The target was the Inhibitor I9 domain of the Arabidopsis thaliana subtilisin-like protease SBT3.1.

Target sequence: VYIFYLGERKHDDPNLVTQSHLEILKSVLGSEEATNKSMVYSYHHGFSGFAAKLKPAEAEKLKKHPEVIILLENRK

Starting nanobody (VHH), numbered sequentially along the chain: QLQLVESGGGLVQAGGSMRLSCAASGSISDYTMGWHRQAPGKQRELVAAIRYEVTLYDDSVKGRFTISRDNTKNTVYLQMNSLKVEDTAVYYCARIDWYKRYETYWGQGTQVTVSS

This is the structural model for those sequences.
Amino acid sequence: VYIFYLGERKHDDPNLVTQSHLEILKSVLGSEEATNKSMVYSYHHGFSGFAAKLKPAEAEKLKKHPEVIILLENRK
Amino acid sequence: QLQLVESGGGLVQAGGSMRLSCAASGSISDYTMGWHRQAPGKQRELVAAIRYEVTLYDDSVKGRFTISRDNTKNTVYLQMNSLKVEDTAVYYCARIDWYKRYETYWGQGTQVTVSS
């Protein structure tokens, strides 16, 4: 599991924050099915970030995504 | 409609242990299940989450709390050890469905009070 920090929330509506997390993850995984299976949790209070099951190569691509500030945690 | 019923809360002295249970009226197998808590005057915050074999913990409970589940009983557990006064809160069970636009179902909550 990898945890990605995206900074402060860009929207007060938690559903819009979570939707943005799913779109970012989908941009790397390529399909809605793969995205939905990968997601573990969406952080939408306090800060914006998400936790997902990813292969190392997928995590490296996400780390380079313009909206991703930092990979917070890499857990096996 | 899906129902989530928490149990196991109550009063406990600091340093003690308590186990919370969350019984679901339907399947929990493919969902993220989570425990959140809300202390007076604070927002509801994630304590622990589990999906498949993957677990997440808030830093404040890491090493003290353990989330687990039994898919055959549709039940999620939170084992809480080394309890602190700051753990005092209403604890809520949640089920998150990533396939249905991250639809979240909440239980009614169970009070946990840690006295010094």
């Amino acid at each position: 599991v990898y945890i990605f920090y995206l900074g402060e929330r860009k929207h007060d509506d938690p559903n819009l924050v979570t939707q943005s997390h799913l779109e970012i993850l989908k941009s790397v995984l390529g399909s809605e099915e793969a995205t939905n299976k990968s997601m573990v949790y969406s952080y939408h209070h306090g800060f914006s970030g998400f936790a997902a099951k990813l292969k190392p190569a997928e995590a490296e691509k996400l780390k380079k995504h313009p909206e991703v500030i930092i990979l917070l945690e890499n857990r096996k | 409609q899906l129902q989530l019923v928490e149990s196991g809360g109550g009063l406990v002295q600091a340093g003690g242990s308590m186990r919370l249970s969350c019984a679901a009226s339907g399947s929990i197998s493919d969902y993220t299940m989570g425990w959140h808590r809300q202390a007076p005057g604070k927002q509801r915050e994630l304590v622990a989450a589990i999906r498949y074999e993957v677990t997440l913990y808030d830093d404040s409970v890491k090493g003290r709390f353990t989330i687990s589940r039994d898919n055959t009983k549709n039940t999620v557990y939170l084992q809480m050890n080394s309890l602190k006064v700051e753990d005092t809160a209403v604890y809520y069970c949640a089920r998150i469905d990533w396939y249905k636009r991250y639809e979240t179902y909440w239980g009614q909550g169970t009070q946990v009070t840690v006295s010094s």

All structures and binding effects here are model predictions and may differ from what experiments would show.

## Round 1: Arg51Thr

For the binder in complex with the target, Arg51Thr was predicted to be an affinity-reducing mutation. In CDR2, Arg51 had hydrogen-bonded to the backbone of target Asn36 and Met39 while lying against Lys37 and Val40. Threonine kept only the bond to Met39. Binder Thr32 also lost its hydrogen bond to the target's Val40 backbone, and binder Val54 lost its packing against target Val1 and Val40.

New contacts from the binder's aromatic residues to target Lys37 and Leu22 did not compensate. Threonine was probably too short to span the stretch of backbone that arginine reached. The starting design remained the template.

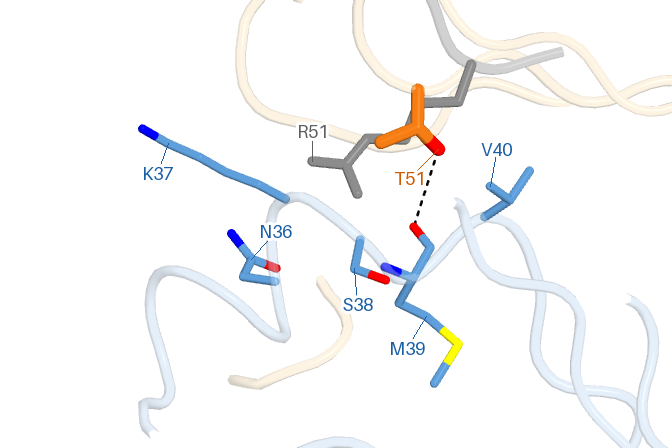
Arg51Thr beside target Asn36, Lys37, Met39 and Val40, with the old side chain in gray, the new one in orange and target residues in blue. Throughout, dashed lines are the polar contacts of just the one model drawn; some don't hold up in repeat predictions, and the text doesn't count them.

## Round 2: Tyr102Val

The mutation modeled here was Tyr102Val, and it appeared to enhance binding. The CDR3 tyrosine had hydrogen-bonded to the backbone of target Asn15 and rested against that residue and the helical Thr18, Gln19 and Leu22. Valine only grazed the helix, but binder Tyr99 and Lys100 both gained contact with target Glu32.

Removing the bulky ring may have let the loop settle in a way that outweighed the lost contacts. The Val102 variant became the template.

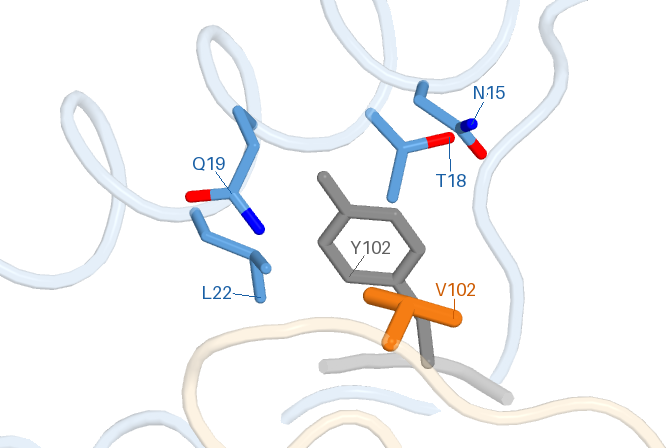
Tyr102Val with target Asn15, Thr18, Gln19 and Leu22.

## Round 3: Asp97Glu

Asp97Glu seemed to diminish predicted affinity sharply. In CDR3, Asp97 had made only marginal contact with target Asn36, and glutamate found no lasting partner on the target. Binder Tyr99 and Lys100 both lost their contact with target Glu32.

Since the charge was unchanged, the extra methylene was the likely problem. Aspartate may have supported the shape of the loop, which would explain how a residue with so little direct contact could matter so much. The template kept Asp97.

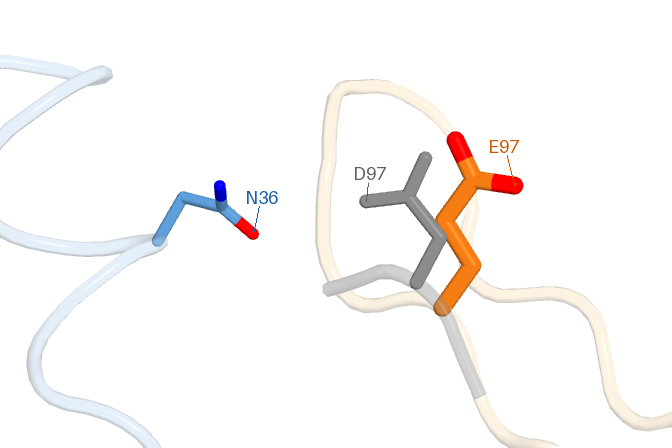
Asp97Glu next to target Asn36.

## Round 4: Leu56Phe

When Leu56Phe was put into the binder, computed affinity for the target fell. This CDR2 leucine had sat against Val40 and Ala51 on the target's strands. Phenylalanine met target Ile3 and Tyr43 instead, and binder Arg51 also lost its contact with target Val40, although binder Trp98 gained one with target Asn36.

Both side chains are hydrophobic, so shape probably decided the result, with the branched leucine fitting over Val40 and Ala51 better than a broad, flat ring. Leu56 stayed.

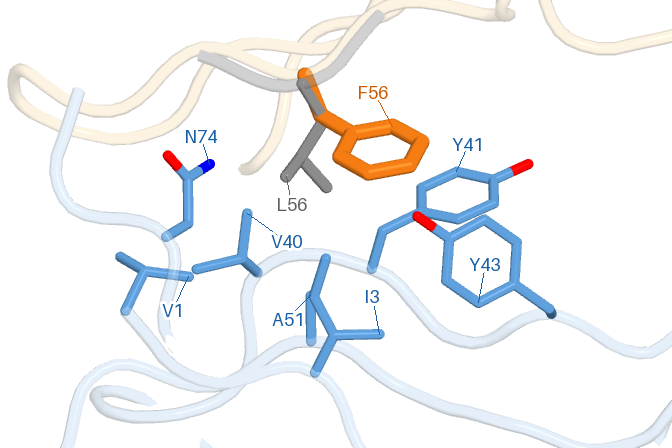
Leu56Phe among target Ile3, Val40, Tyr43 and Ala51.

## Round 5: Arg51Gln/Tyr52Asp

Taken as a pair, Arg51Gln/Tyr52Asp was expected to leave the binder less tightly bound than the template. Gln51 preserved the hydrogen bond to the target's Met39 backbone and added one to Lys53, but gave up arginine's bond to Asn36 and its packing against Lys37 and Val40. Next door in CDR2, Tyr52 had only brushed target Lys37, whereas Asp52 formed a salt bridge with target Lys53.

Binder Glu53 lost its own salt bridge to that lysine, so the new pairing may have been little more than an exchange. Binder Lys62 also came close to the like-charged target Arg75. The effects of the two mutations could not be separated, and neither was kept.

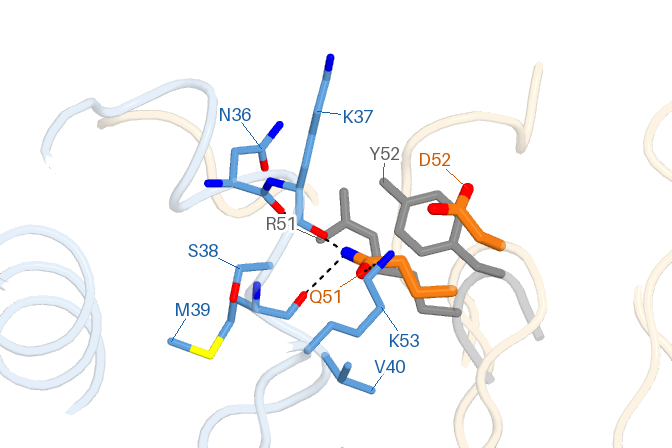
Arg51Gln/Tyr52Asp with target Asn36, Lys37, Met39, Val40 and Lys53.

## Round 6: Trp98Phe/Val102Tyr

In the modeled complex, Trp98Phe/Val102Tyr was an affinity-reducing change. Trp98 in CDR3 had covered target Thr18 and the run from Met39 to Ser42. Phenylalanine retained most of this, losing Ser42 and adding Leu22. In place of valine's light contact with the helix, Tyr102 leaned on target Asn15, Thr18 and His44.

Binder Tyr99 and Lys100 lost contact with target Glu32, and binder Gln43 lost its hydrogen bond to target His45. Tyrosine at position 102 had already fared worse than valine, so the decline could not be assigned to Phe98 alone. The template was unchanged.

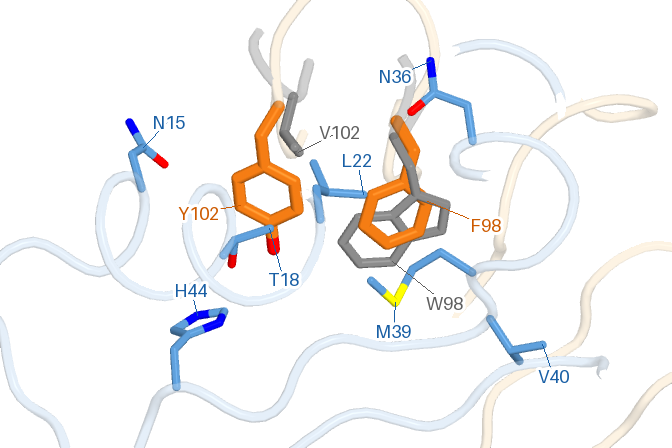
Trp98Phe/Val102Tyr with target Asn15, Thr18, Leu22, Met39, Val40 and His44.

## Round 7: Arg51Ser/Arg101Gly

This round modeled Arg51Ser/Arg101Gly, which appeared to impair binding severely. Ser51 touched target Val40 but made none of arginine's hydrogen bonds to the target backbone. In CDR3, position 101 stayed at the fringe of target Gln19 with either residue. Binder Trp98 gained a hydrogen bond to the target's Met39 backbone, while binder Gln43 and Lys100 lost their links to target His45 and Glu32, respectively.

The missing bonds at position 51 were a plausible cause, though glycine may also have made CDR3 too flexible. Both mutations were dropped.

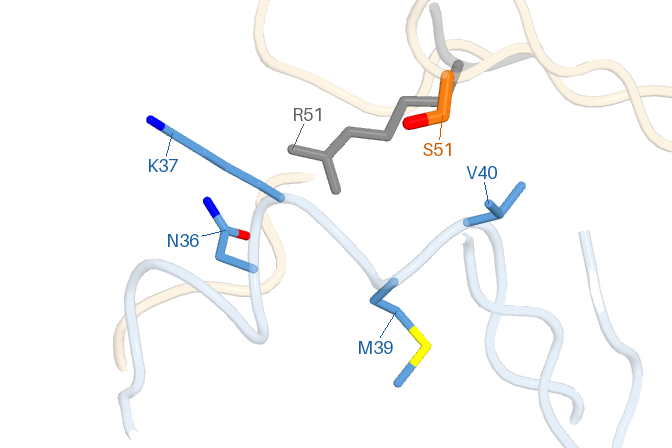
Arg51Ser with target Asn36, Lys37, Met39 and Val40.

## Round 8: Trp98Leu

Trp98Leu seemed to diminish computed affinity greatly. Of the target patch that tryptophan had covered, comprising Thr18 and Met39 through Ser42, leucine reached only Met39. Binder Val54 and Leu56 picked up contacts elsewhere, but binder Arg51 no longer lay against target Lys37, nor binder Lys100 against target Glu32.

Hydrophobic character was apparently not enough here, and the broad face of the indole was probably needed to bridge the target's helix and strand. The template kept Trp98.

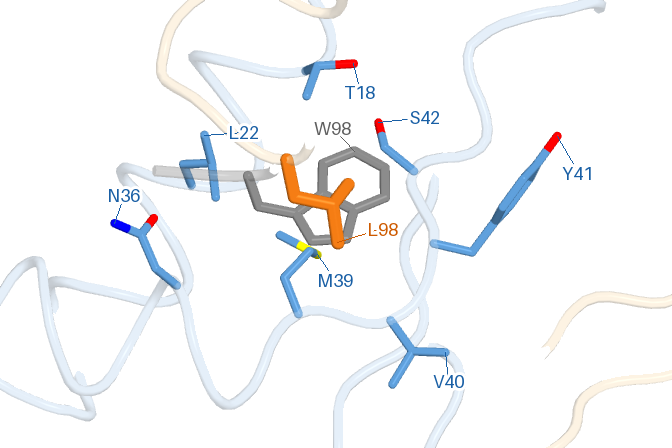
Trp98Leu facing target Thr18 and Met39 through Ser42.

## Round 9: Arg51Pro

With Arg51Pro in the binder, predicted affinity fell steeply. The complex could not be modeled with confidence, so there were no reliable new contacts to compare with arginine's hold on target Asn36, Lys37, Met39 and Val40.

Proline has no hydrogen-bond donor and restricts the backbone, so it may have both removed those interactions and distorted CDR2. It was not carried forward.

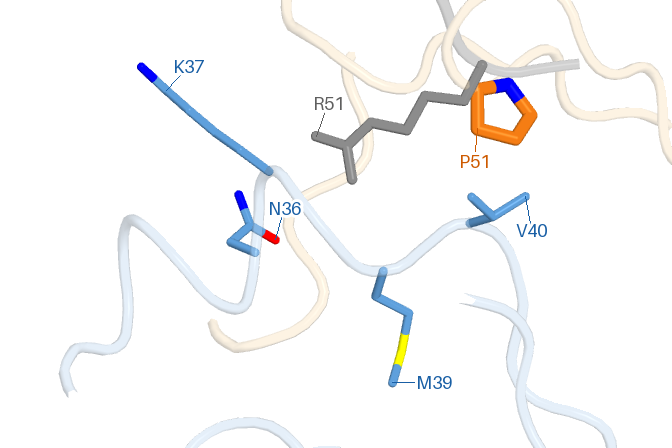
Arg51Pro with target Asn36, Lys37, Met39 and Val40.

## Round 10: Ile96Leu

Taken alone, Ile96Leu was predicted to make the binder hold the target less tightly than the template did. Both isomers, near the start of CDR3, rested against target Tyr41, so the direct contact did not explain the difference.

Further along the loop, binder Tyr99 and Lys100 lost contact with target Glu32. Isoleucine branches closer to the backbone than leucine and may have positioned the loop better. Ile96 was retained.

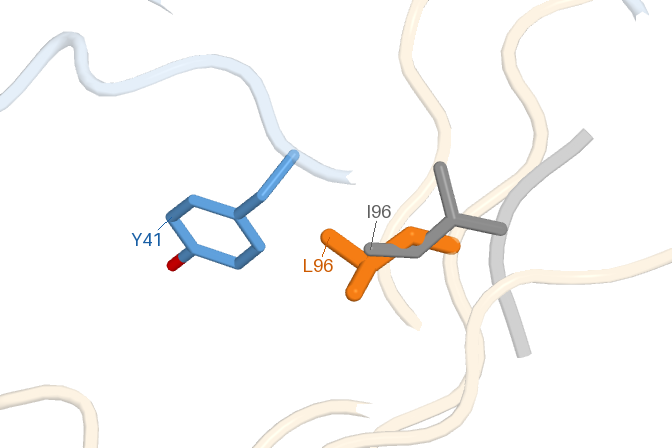
Ile96Leu against target Tyr41.

## Round 11: Trp98His

For the bound nanobody, Trp98His was computed to be a strongly affinity-reducing mutation. Histidine still met target Thr18, Met39, Tyr41 and Ser42, and it added a hydrogen bond to the Ser42 backbone. However, both it and binder Leu56 lost contact with target Val40, and the bond from binder Gln43 to target His45 disappeared.

A new backbone hydrogen bond from binder Val102 to target Asn15 did not rescue the variant. The smaller, more polar ring probably buried much less nonpolar surface despite having similar neighbors. Trp98 stayed in the template.

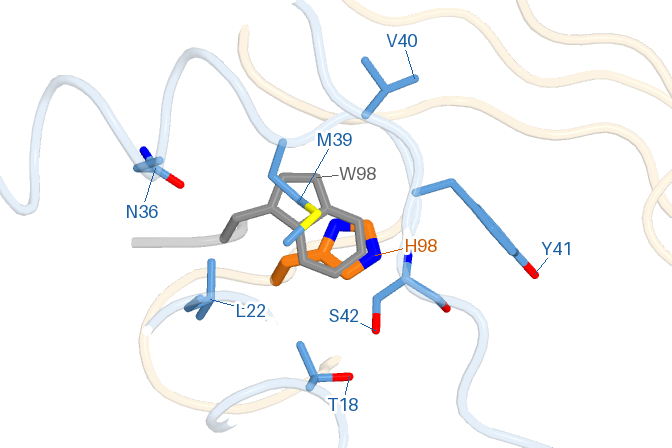
Trp98His facing target Thr18 and Met39 through Ser42.

## Round 12: Arg51Asn

The model in this case carried Arg51Asn, which appeared to impair binding. Asparagine hydrogen-bonded to the backbone of target Asn36, Lys37 and Met39 and stayed against Val40, but it lacked arginine's packing against Lys37. Among other shifts, binder Glu53 lost its salt bridge to target Lys53, and binder Lys62 approached the like-charged target Arg75.

Backbone hydrogen bonds alone thus seemed insufficient, and arginine's length or charge probably contributed too. The template kept Arg51.

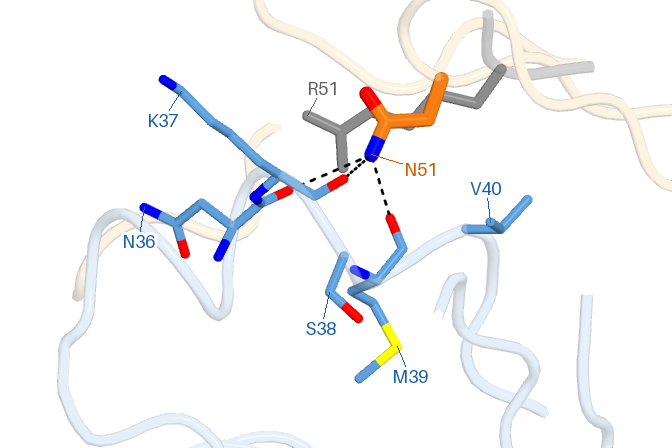
Arg51Asn alongside target Asn36 through Val40.

## Round 13: Val54Ile/Lys100Thr

Val54Ile/Lys100Thr seemed to enhance predicted affinity. In CDR2, Ile54 kept valine's contacts with target Val1 and Val40 and extended to Lys53. In CDR3, Lys100 had lain against target Glu32 and bonded through its backbone to target Gln19, whereas Thr100 hydrogen-bonded to Glu32. Binder Tyr52 settled against target Lys37 and Lys53, and binder Asp97 gained a hydrogen bond to target Asn36, although binder Tyr99 left target Glu32.

Slightly more hydrophobic bulk and a short polar partner for the glutamate could each have helped, but neither was tested alone. Both mutations entered the template.

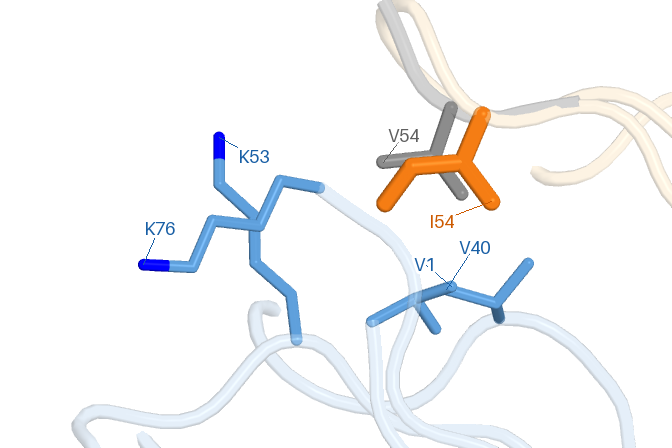
Val54Ile with target Val1, Val40 and Lys53.

## Round 14: Tyr99Lys

When Tyr99Lys was introduced, modeled affinity for the target rose. The CDR3 tyrosine had rested against target Asn36, while lysine only skimmed Leu22 and Asn36, and no other contacts changed.

The contacts did not account for the gain. A positive charge may have suited the acidic surface around target Glu32 and Glu33, but no salt bridge was predicted. Lys99 joined the template.

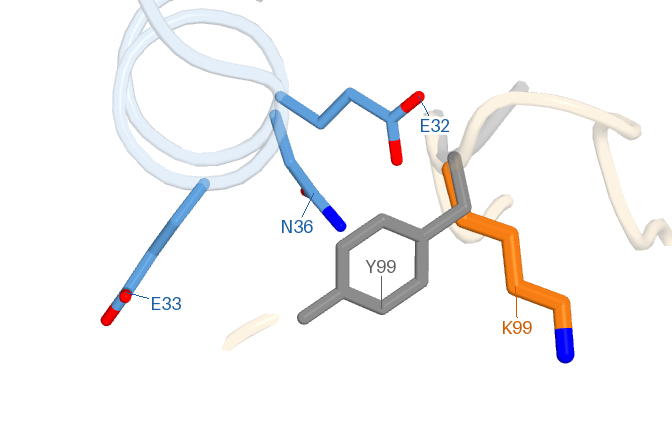
Tyr99Lys near target Glu32, Glu33 and Asn36.

## Round 15: Trp98Tyr

On its own, Trp98Tyr gave a variant expected to bind less tightly than the template. Tryptophan had been lying across target Thr18, Asn36 and Met39 through Ser42. Tyrosine kept much of that patch, reached Leu22, and hydrogen-bonded to the Ser42 backbone and, through its own backbone, to Asn36. It no longer packed against Asn36 or Val40.

As with histidine, added hydrogen bonds apparently could not replace the fit of the larger ring system. The mutation was not kept.

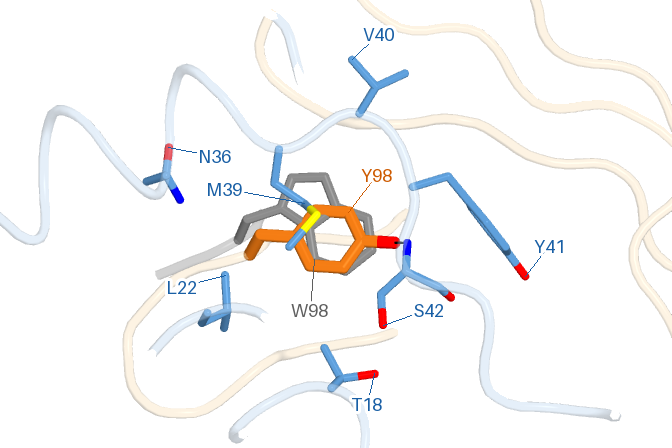
Trp98Tyr with target Thr18, Leu22, Asn36 and Met39 through Ser42.

## Round 16: Ile96Phe

In the predicted complex, Ile96Phe was an affinity-reducing mutation. Phenylalanine kept isoleucine's contact with target Tyr41 and reached His44, and binder Leu46, Ala49 and Val102 also gained contacts. Against that, binder Thr55 lost its backbone hydrogen bond to target Arg75, and binder Trp98 drew away from target Asn36.

The larger ring may have shifted the binder enough to trade useful interactions for less useful ones. Ile96 remained.

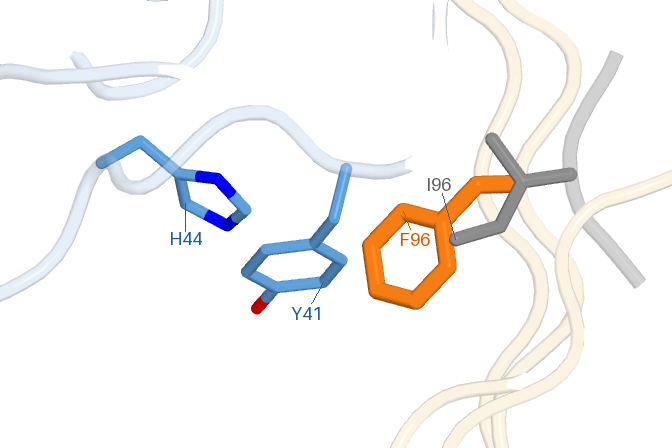
Ile96Phe with target Tyr41 and His44.

## Round 17: Thr100Asp/Thr104Ile

Modeled together, Thr100Asp/Thr104Ile appeared to impair binding. Thr100 had hydrogen-bonded to target Glu32 and, through its backbone, to target Gln19. Aspartate lost these bonds and placed a negative charge against Glu32. Position 104, also in CDR3, had no persistent target contact before or after.

Charge repulsion was the most plausible explanation, although an indirect effect of Ile104 could not be excluded. Neither mutation was carried forward.

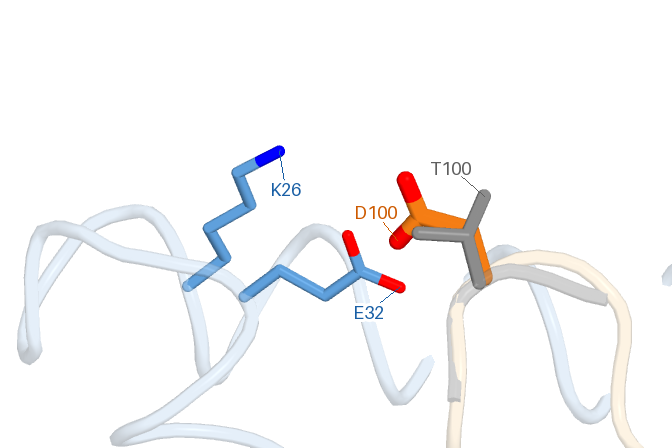
Thr100Asp with target Lys26 and Glu32.

## The resulting design

The best design overall was the template from round 14, carrying Val54Ile/Tyr99Lys/Lys100Thr/Tyr102Val. It was predicted to bind far better than the starting nanobody, and its interface was modeled with confidence.

Final sequence: QLQLVESGGGLVQAGGSMRLSCAASGSISDYTMGWHRQAPGKQRELVAAIRYEITLYDDSVKGRFTISRDNTKNTVYLQMNSLKVEDTAVYYCARIDWKTRVETYWGQGTQVTVSS

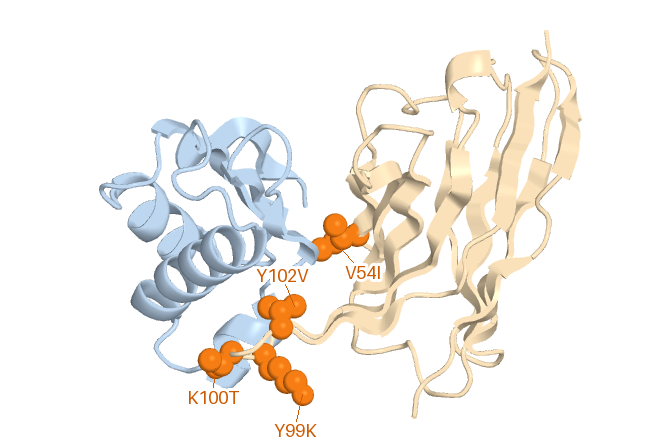
The whole final complex, with the target in pale blue, the binder in pale orange and the side chains that differ from the start as orange spheres.

## What the target wants from a binder

The predictions favored a binder centered on the target's Asn36 to Ser42 segment, with binder Arg51 and Trp98 carrying the interface. Position 51 did best with arginine's long hydrogen-bond donor reaching the target backbone, and position 98 with tryptophan's broad ring system spanning helix and strand. Every variant that replaced either fared worse, even when it gained hydrogen bonds.

Around that core, the models favored branched aliphatic side chains: binder Ile54 and Leu56 against target Val40, and binder Ile96 against target Tyr41. Binder Thr32, His36 and Leu46 also contacted this strand but were never varied. In CDR3, the preferred combination was a short acid at 97, lysine at 99, a small valine at 102 and a threonine at 100 bonded to target Glu32, although Thr100 was favored only as a pair with Ile54.

The predictions argued against smaller residues at binder positions 51 and 98, phenylalanine at 56 or 96, tyrosine at 102 and, probably, a negative charge facing target Glu32. Even the conservative Ile96Leu lowered predicted affinity, and Asp97Glu did so sharply, suggesting that the shape of CDR3 needed preserving along with its direct contacts.